Researcher: How does an antibody hold a helical surface where aromatic and aliphatic side chains lie among charged ones, many of them acidic? The target is a trigger factor C-terminal domain-containing protein from a marine sediment metagenome, possibly just one domain of it.

Target: MTLIVNGEKIEDSIIQQEAERLRPSYEQAFKDMDPKEREAQLLDWSRENVIERVLINQEAKKNDDPIPEAPRARPESSCESSAH

Starting Fv, numbered sequentially along each chain: VH: EVQLQQSGAELVKPGASVKLSCKASGYNFLISYMYWVKQRPGQGPEWIGEIVPIFDERKFNEKFKSKATLTVDKSSSTAYIQLSSLTSEDSAVYYCSSLQRPPGPYRVMEYWGQGTTLTVSS VL: DVVMTQTPKFLLVSAGDRVTITCKASQSVYKRLAWYQQKPGQSPKLLIYYTDKRHTGVPDRFTGSGYGTDFTFTISAVQAEDLAVYFCQQYLGSPYTFGGGTKLEIK

This is the structural model for those sequences.
């Protein structure tokens, strides 16, 4: 499922990269959890972290513009939802 | 049934250090954000920082980065803040607050401890 | 840091009045804005998150609205137990900054 944040398409590899960063600690803490459920939880947290990072970066870029008057038609309505 | 039970009031002298605790129960401490907040009388709260116990990841308000140390004890579900080189400006109520992820709301301060009053006095 | 400017600082109203509190962010926080209530001698309590979503158990008279930099918190008919200080807070990026608060008193 493609993650879209305020119209910006986020590649699945970005989410997977974040998941790999968190994986050692997560799998150590939950080594007895069903592997499929554990993976789903890890990906959910990874998507949340990516969404937050993308939103911060988008707002930082807008601060370079003197007057950002463009209305946000549907802020985060498509990006806060789970793609799953 | 979520509870954040904070340690008792502290009266300390300038220049000392103090360690405050926050014991969590009724939710999954490991997969939470644990926040610390300072509030002086008549002022709005200030976010000091956070720790995510499962990842041992910390973020700080730059204002507090040299003042505060955040740690956890995963086995007792307890978070700590250590405040160093205390001055009268550090006199305040200190709250812990928390959010479990998943399935809790995104990154709000959903649960709050009762607060610990710190008085720094000569 | 995102500065949260909250107005008014003080309100004295009668029971049943409609209360409006505003919060302005120095840069967009999209909808990542929460409202807290702090009654005398108590810790803060989450009322509204994500701009307009009521936390569990929060009465319908409490509502929120806004987007980006301009946010509004409304109590449709104030009750005596609503005596408190109210704070907004942005949670888009660290440091997660609070407004200065609005003290609400009832005649």

Modeller: It has to cover the greasy patches while pairing the charges around them. All structures and binding effects here are computed, and only experiments could confirm them. At the start, VH surrounds target W45 and pairs charges with R21, D44, E48 and E52, while VL lies over target L55, I56 and E59.

Researcher: What is the binding outcome of VH L99S?

Modeller: No meaningful shift is predicted. Neither leucine nor serine at this CDR-H3 position holds a steady target contact. VH P102 gains packing on target D44 and W45, while VH I54 loses Y26, A29 and F30, and these may offset each other. The starting design remains the reference.

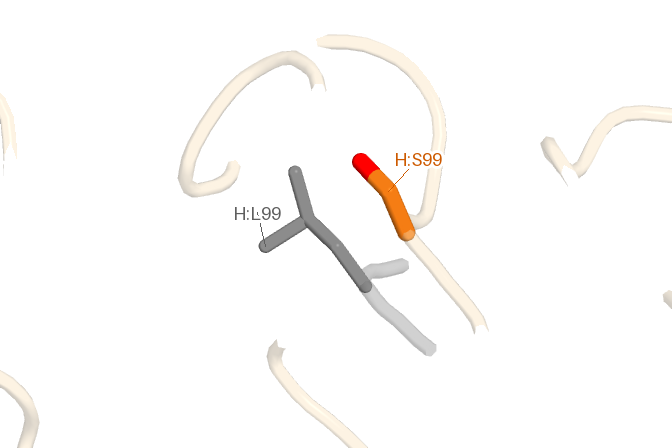
VH L99S, with no target residue near enough to draw; close-ups show old side chains in gray, new ones in orange and target residues in blue. These views use one predicted model apiece and draw its polar contacts as dashes; the description keeps to bonds found in a majority of the models.

Researcher: Could VH Y33E + VH R107E boost affinity?

Modeller: No, predicted binding drops sharply. In the reference, VH Y33 in CDR-H1 packs against and hydrogen-bonds to target W45, and VH R107 in CDR-H3 forms a salt bridge with target E52. The variant has no reliable pose. Bringing two carboxylates to an acidic surface is a plausible cause, though their effects can't be separated.

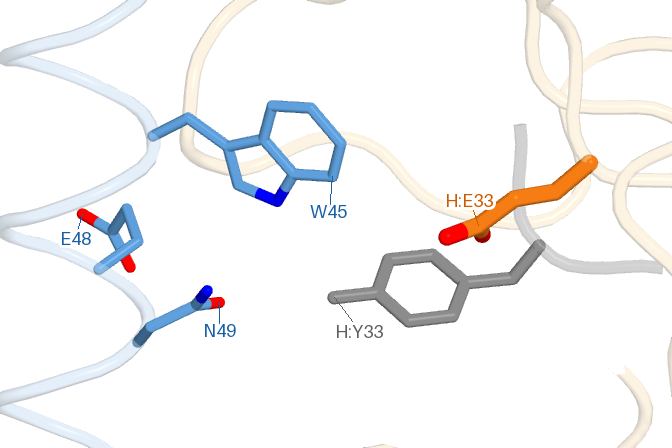
VH Y33E with target W45, E48 and N49.

Researcher: Rate VH I31W + VH F55H: helps, hurts or neutral?

Modeller: It hurts, by prediction. VH I31 in CDR-H1 rests on target F30 and W45, and VH F55 in CDR-H2 sits among target L22, S25, Y26 and W45. The variant can't be placed with confidence, so its contacts are unknown. Tryptophan may be too bulky, or histidine too polar for that largely hydrophobic patch.

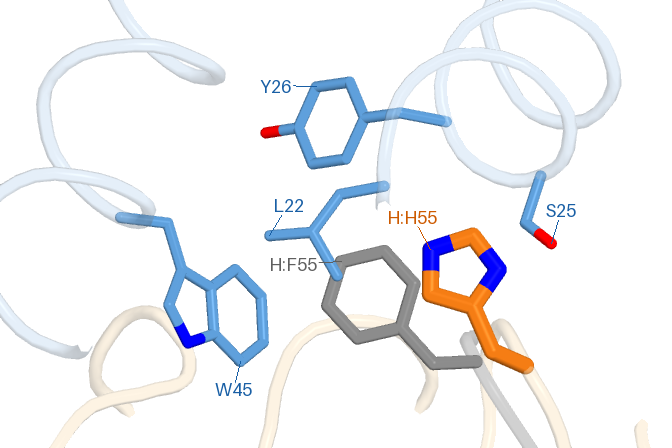
VH F55H, laid onto the reference pose, with target L22, S25, Y26 and W45.

Researcher: I'm curious whether VH V108A + VL G93F holds the target more firmly than the reference does.

Modeller: Yes, more firmly in the prediction, and it becomes the reference. VL G93 in CDR-L3 only grazes target I56, whereas phenylalanine lies against both I56 and E59. VH 108 in CDR-H3 has no lasting contact either way. The added nonpolar surface is the visible explanation, but an indirect contribution from the alanine remains possible.

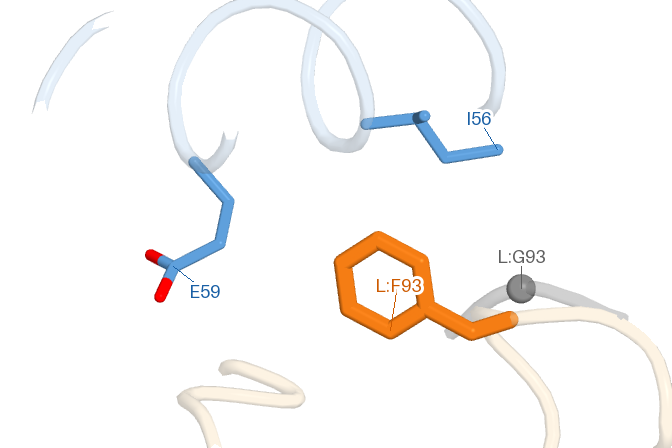
VL G93F with target I56 and E59.

Researcher: I need a binder at least as good as the reference. Does VH E57D + VL F93W clear that bar?

Modeller: No, it is predicted to fall far short. VH E57 in CDR-H2 forms a salt bridge with target R21, and VL F93 covers target I56 and E59. No dependable pose emerges after the swaps. Aspartate keeps the charge but has less reach, and tryptophan needs more room, so either could spoil the fit.

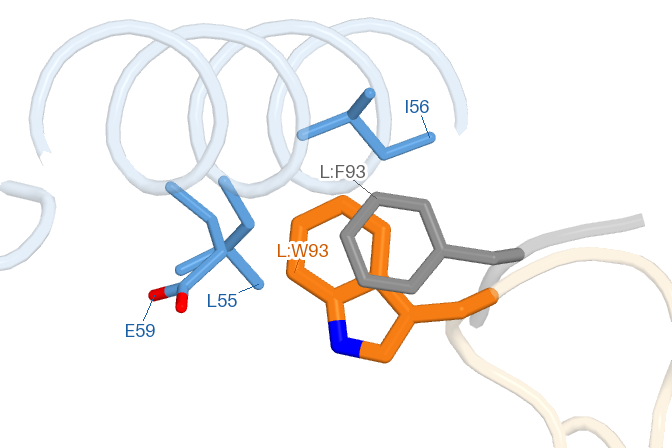
VL F93W with target L55, I56 and E59.

Researcher: Would VH L30F + VH I31W strengthen the grip?

Modeller: No, the modelled grip is much weaker. In CDR-H1, VH L30 just brushes target A29, and VH I31 contacts target F30 and W45. The variant's placement is uncertain, and two large rings may crowd this spot. Both variants with VH I31W fare poorly, although each includes another swap.

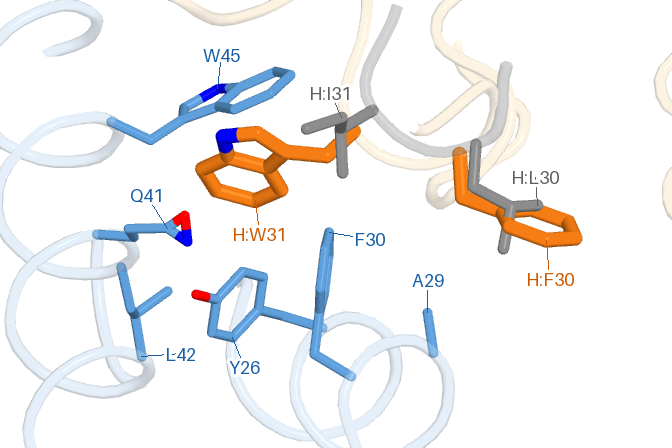
VH L30F + VH I31W with target Y26, A29, F30, Q41, L42 and W45.

Researcher: What does VH R101N do to binding?

Modeller: A large reduction is predicted. In the reference, this CDR-H3 arginine forms a salt bridge with target D44 and leans on W45. Asparagine keeps neither contact, the pose shifts, and VH Y106 comes away from target E48. As this is a lone swap, it suggests that arginine's length and positive charge anchor the loop.

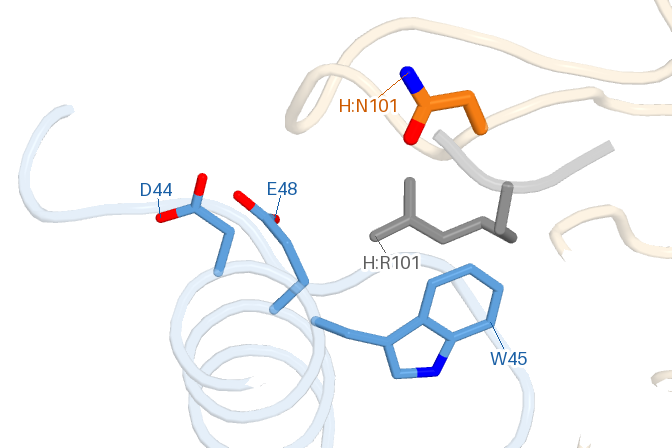
VH R101N with target D44, W45 and E48.

Researcher: Could VH I31P + VH Y106G raise affinity?

Modeller: Yes, predicted binding rises, making this the new reference. At VH 31, proline keeps target F30 and trades W45 for Y26. Glycine at VH 106 in CDR-H3 gives up the tyrosine's packing on target E48. Elsewhere, VL R32 gains a salt bridge with target E52 and VH P102 meets D44, while VH Y33 loses its hydrogen bond to target W45 and VH I54 its packing there. Smaller residues may let the loops settle more favorably, but neither swap can be credited alone.

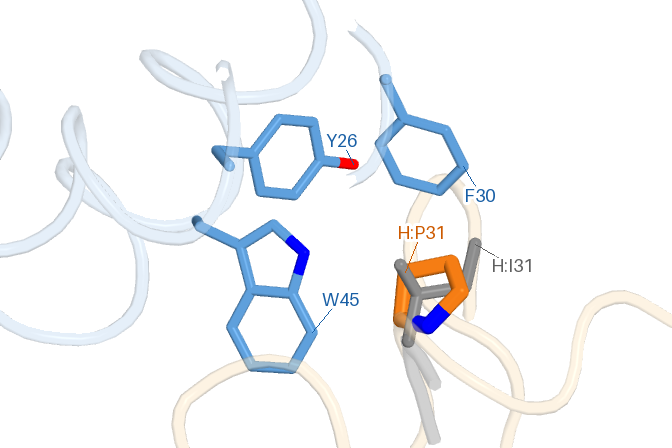
VH I31P with target Y26, F30 and W45.

Researcher: Does VH Y33F + VL S28L help, hurt or stay neutral?

Modeller: It is expected to hurt. Phenylalanine at VH 33 stays against target W45, and the tyrosine's hydrogen bond there is already absent in the reference. In CDR-L1, VL S28 has a backbone hydrogen bond with target E59, which gives way to leucine packing on E59 and K62. Trading a polar contact for a greasy one amid charges may be the cost, though the missing tyrosine hydroxyl could also matter.

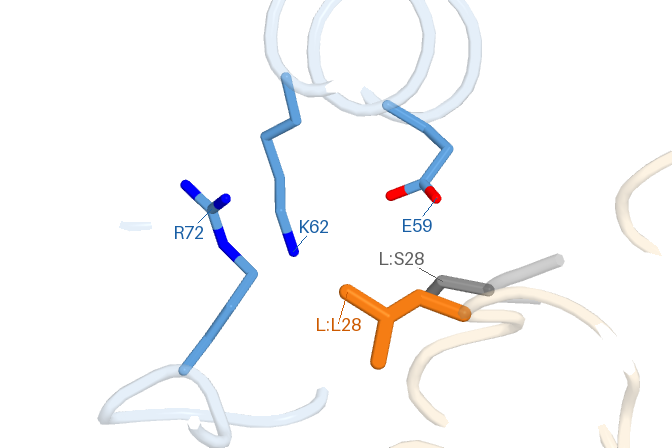
VL S28L with target E59, K62 and R72.

Researcher: Does VH I54V leave the target more firmly bound?

Modeller: Yes, more firmly as computed, and it takes over as the reference. This CDR-H2 isoleucine touches target Y26, A29 and F30, while valine keeps only Y26. However, VH L30 now reaches target F30, and VH R101 adds a hydrogen bond to the backbone of target D44. Removing one carbon seems to let other residues seat better.

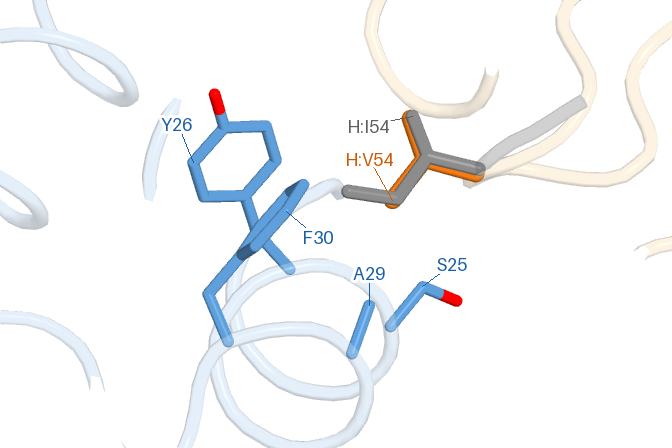
VH I54V with target S25, Y26, A29 and F30.

Researcher: Is VH E110A + VL S94A at least as good as the reference?

Modeller: Yes, it roughly matches it in the prediction, so the reference stays. Neither VH 110 in CDR-H3 nor VL 94 in CDR-L3 engages the target steadily, before or after, which probably explains the indifference.

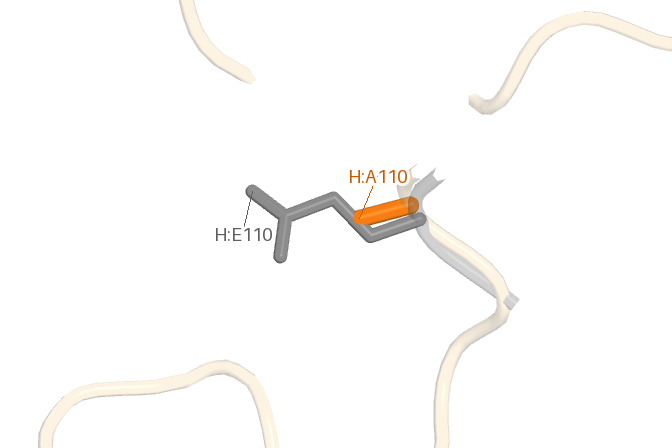
VH E110A, with no target residue near enough to draw.

Researcher: Would VH L30I + VH V52I tighten the grip?

Modeller: No, modelled binding stays about level, and the reference is unchanged. VH 30 still meets target F30, and VH 52 in CDR-H2 still meets target W45. These similar aliphatic side chains appear to do the same jobs.

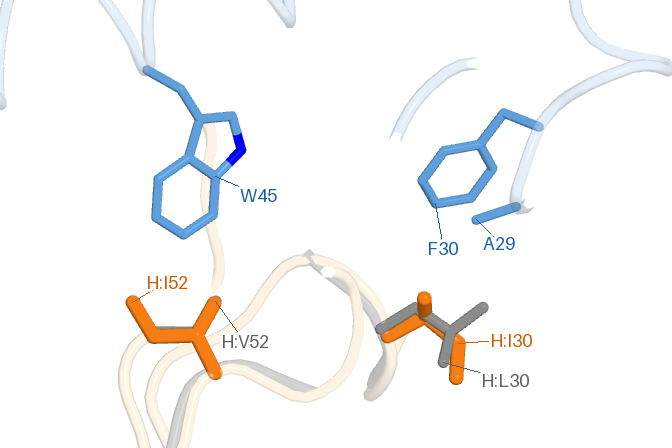
VH L30I + VH V52I with target A29, F30 and W45.

Researcher: What is the outcome of VH P31A + VH E57R?

Modeller: A reduction in predicted binding. Alanine at VH 31 keeps target F30 but loses Y26. At VH 57, the salt bridge with target R21 becomes two positive charges close together. Repulsion and lost packing probably outweigh the new contacts of VH N28 with target F30, VL R32 with L55 and VL Y67 with N6.

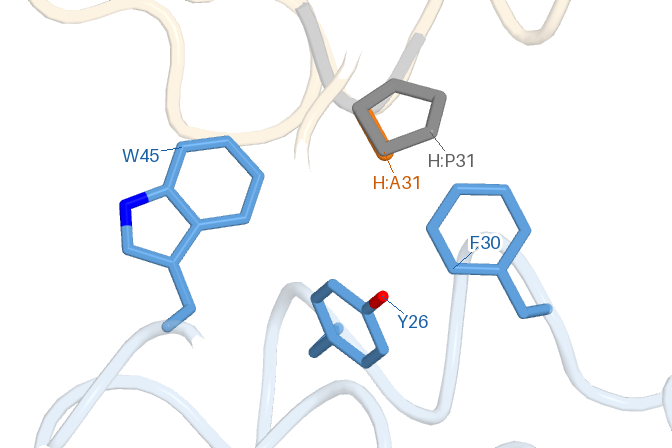
VH P31A with target Y26, F30 and W45.

Researcher: Could VH Q100R + VH P102G boost binding?

Modeller: No, predicted binding falls. In CDR-H3, VH 100 has no steady partner as glutamine or arginine, and glycine loses the proline's packing on target Q41 and D44. VH R101 picks up target Q41 but loses E48 and its hydrogen bond to the D44 backbone. VL Y67 also leaves target H84. Proline's rigidity may help position VH R101, though the added arginine could disturb the loop too.

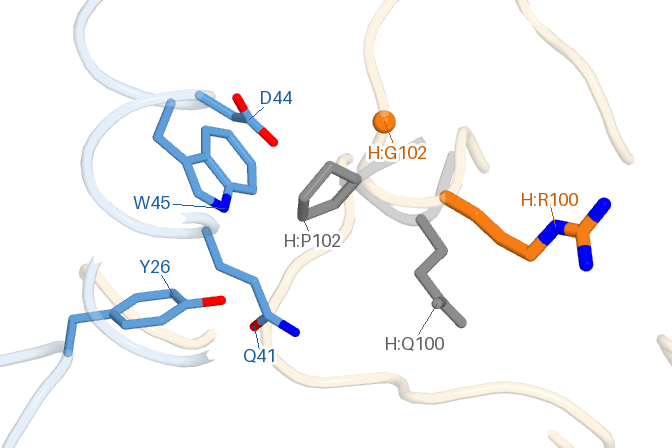
VH Q100R + VH P102G with target Y26, Q41, D44 and W45.

Researcher: How would you rate VH F55Y + VL Y30S?

Modeller: It hurts badly, by prediction. Tyrosine at VH 55 keeps target L22, Y26 and W45 but loses S25. In CDR-L1, VL Y30 spans target N6, L55, E59 and H84 and hydrogen-bonds to the E59 backbone; serine retains only packing on E59 and adds a hydrogen bond to E76. VH R101 trades its bonds to target D44 for a salt bridge with E48, VH P31 loses target Y26, and VL S28 gains a hydrogen bond to target E59. Losing the broad VL ring is a likely cause, but the new VH hydroxyl may share the blame.

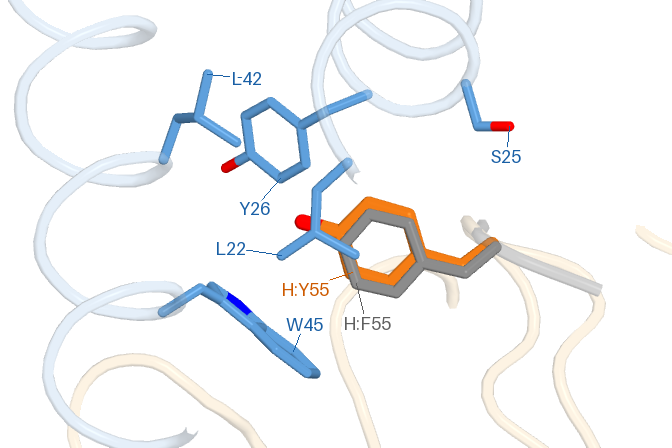
VH F55Y with target L22, S25, Y26, L42 and W45.

Researcher: Which design comes out best overall?

Modeller: The one carrying VH I31P + VH I54V + VH Y106G + VH V108A + VL G93F. Its interface is confidently modelled, and its predicted binding is far better than at the start.

Final Fv: VH: EVQLQQSGAELVKPGASVKLSCKASGYNFLPSYMYWVKQRPGQGPEWIGEIVPVFDERKFNEKFKSKATLTVDKSSSTAYIQLSSLTSEDSAVYYCSSLQRPPGPGRAMEYWGQGTTLTVSS VL: DVVMTQTPKFLLVSAGDRVTITCKASQSVYKRLAWYQQKPGQSPKLLIYYTDKRHTGVPDRFTGSGYGTDFTFTISAVQAEDLAVYFCQQYLFSPYTFGGGTKLEIK

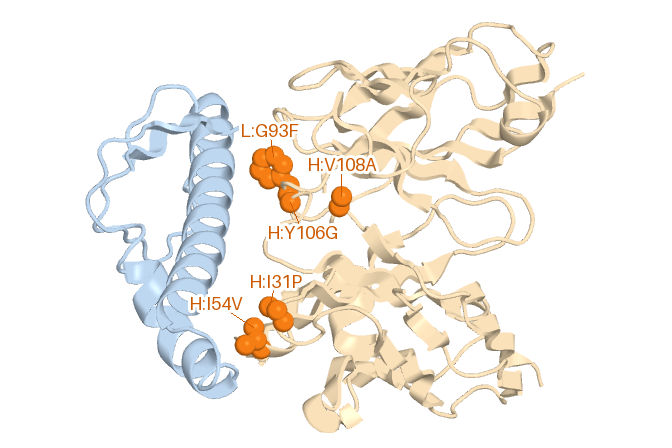
The final complex, with the target pale blue, the binder pale orange and side chains that differ from the start as orange spheres.

Researcher: What does this target want from a binder?

Modeller: The predictions favor close-fitting hydrophobic cover with matched charges beside it. Around target Y26, F30 and W45, that means aromatic VH Y33 and F55, compact VH P31 and V54, and aliphatic residues at VH 30 and 52. Over target L55, I56 and E59, it means VL Y30, L92 and F93, with VL S28 at the polar edge.

The clearest single requirement is VH R101 against target D44, with VH P102 alongside. VH R107 and VL R32 serve the acidic stretch at target E48 and E52, and VH E57 pairs with target R21.

The predictions argue against shortening and neutralizing VH R101. Less certainly, since these swaps come in pairs, they disfavor like charges facing each other, tryptophan at VH 31 or VL 93, more polar rings at VH 55, and stripping the ring from VH P102 or VL Y30.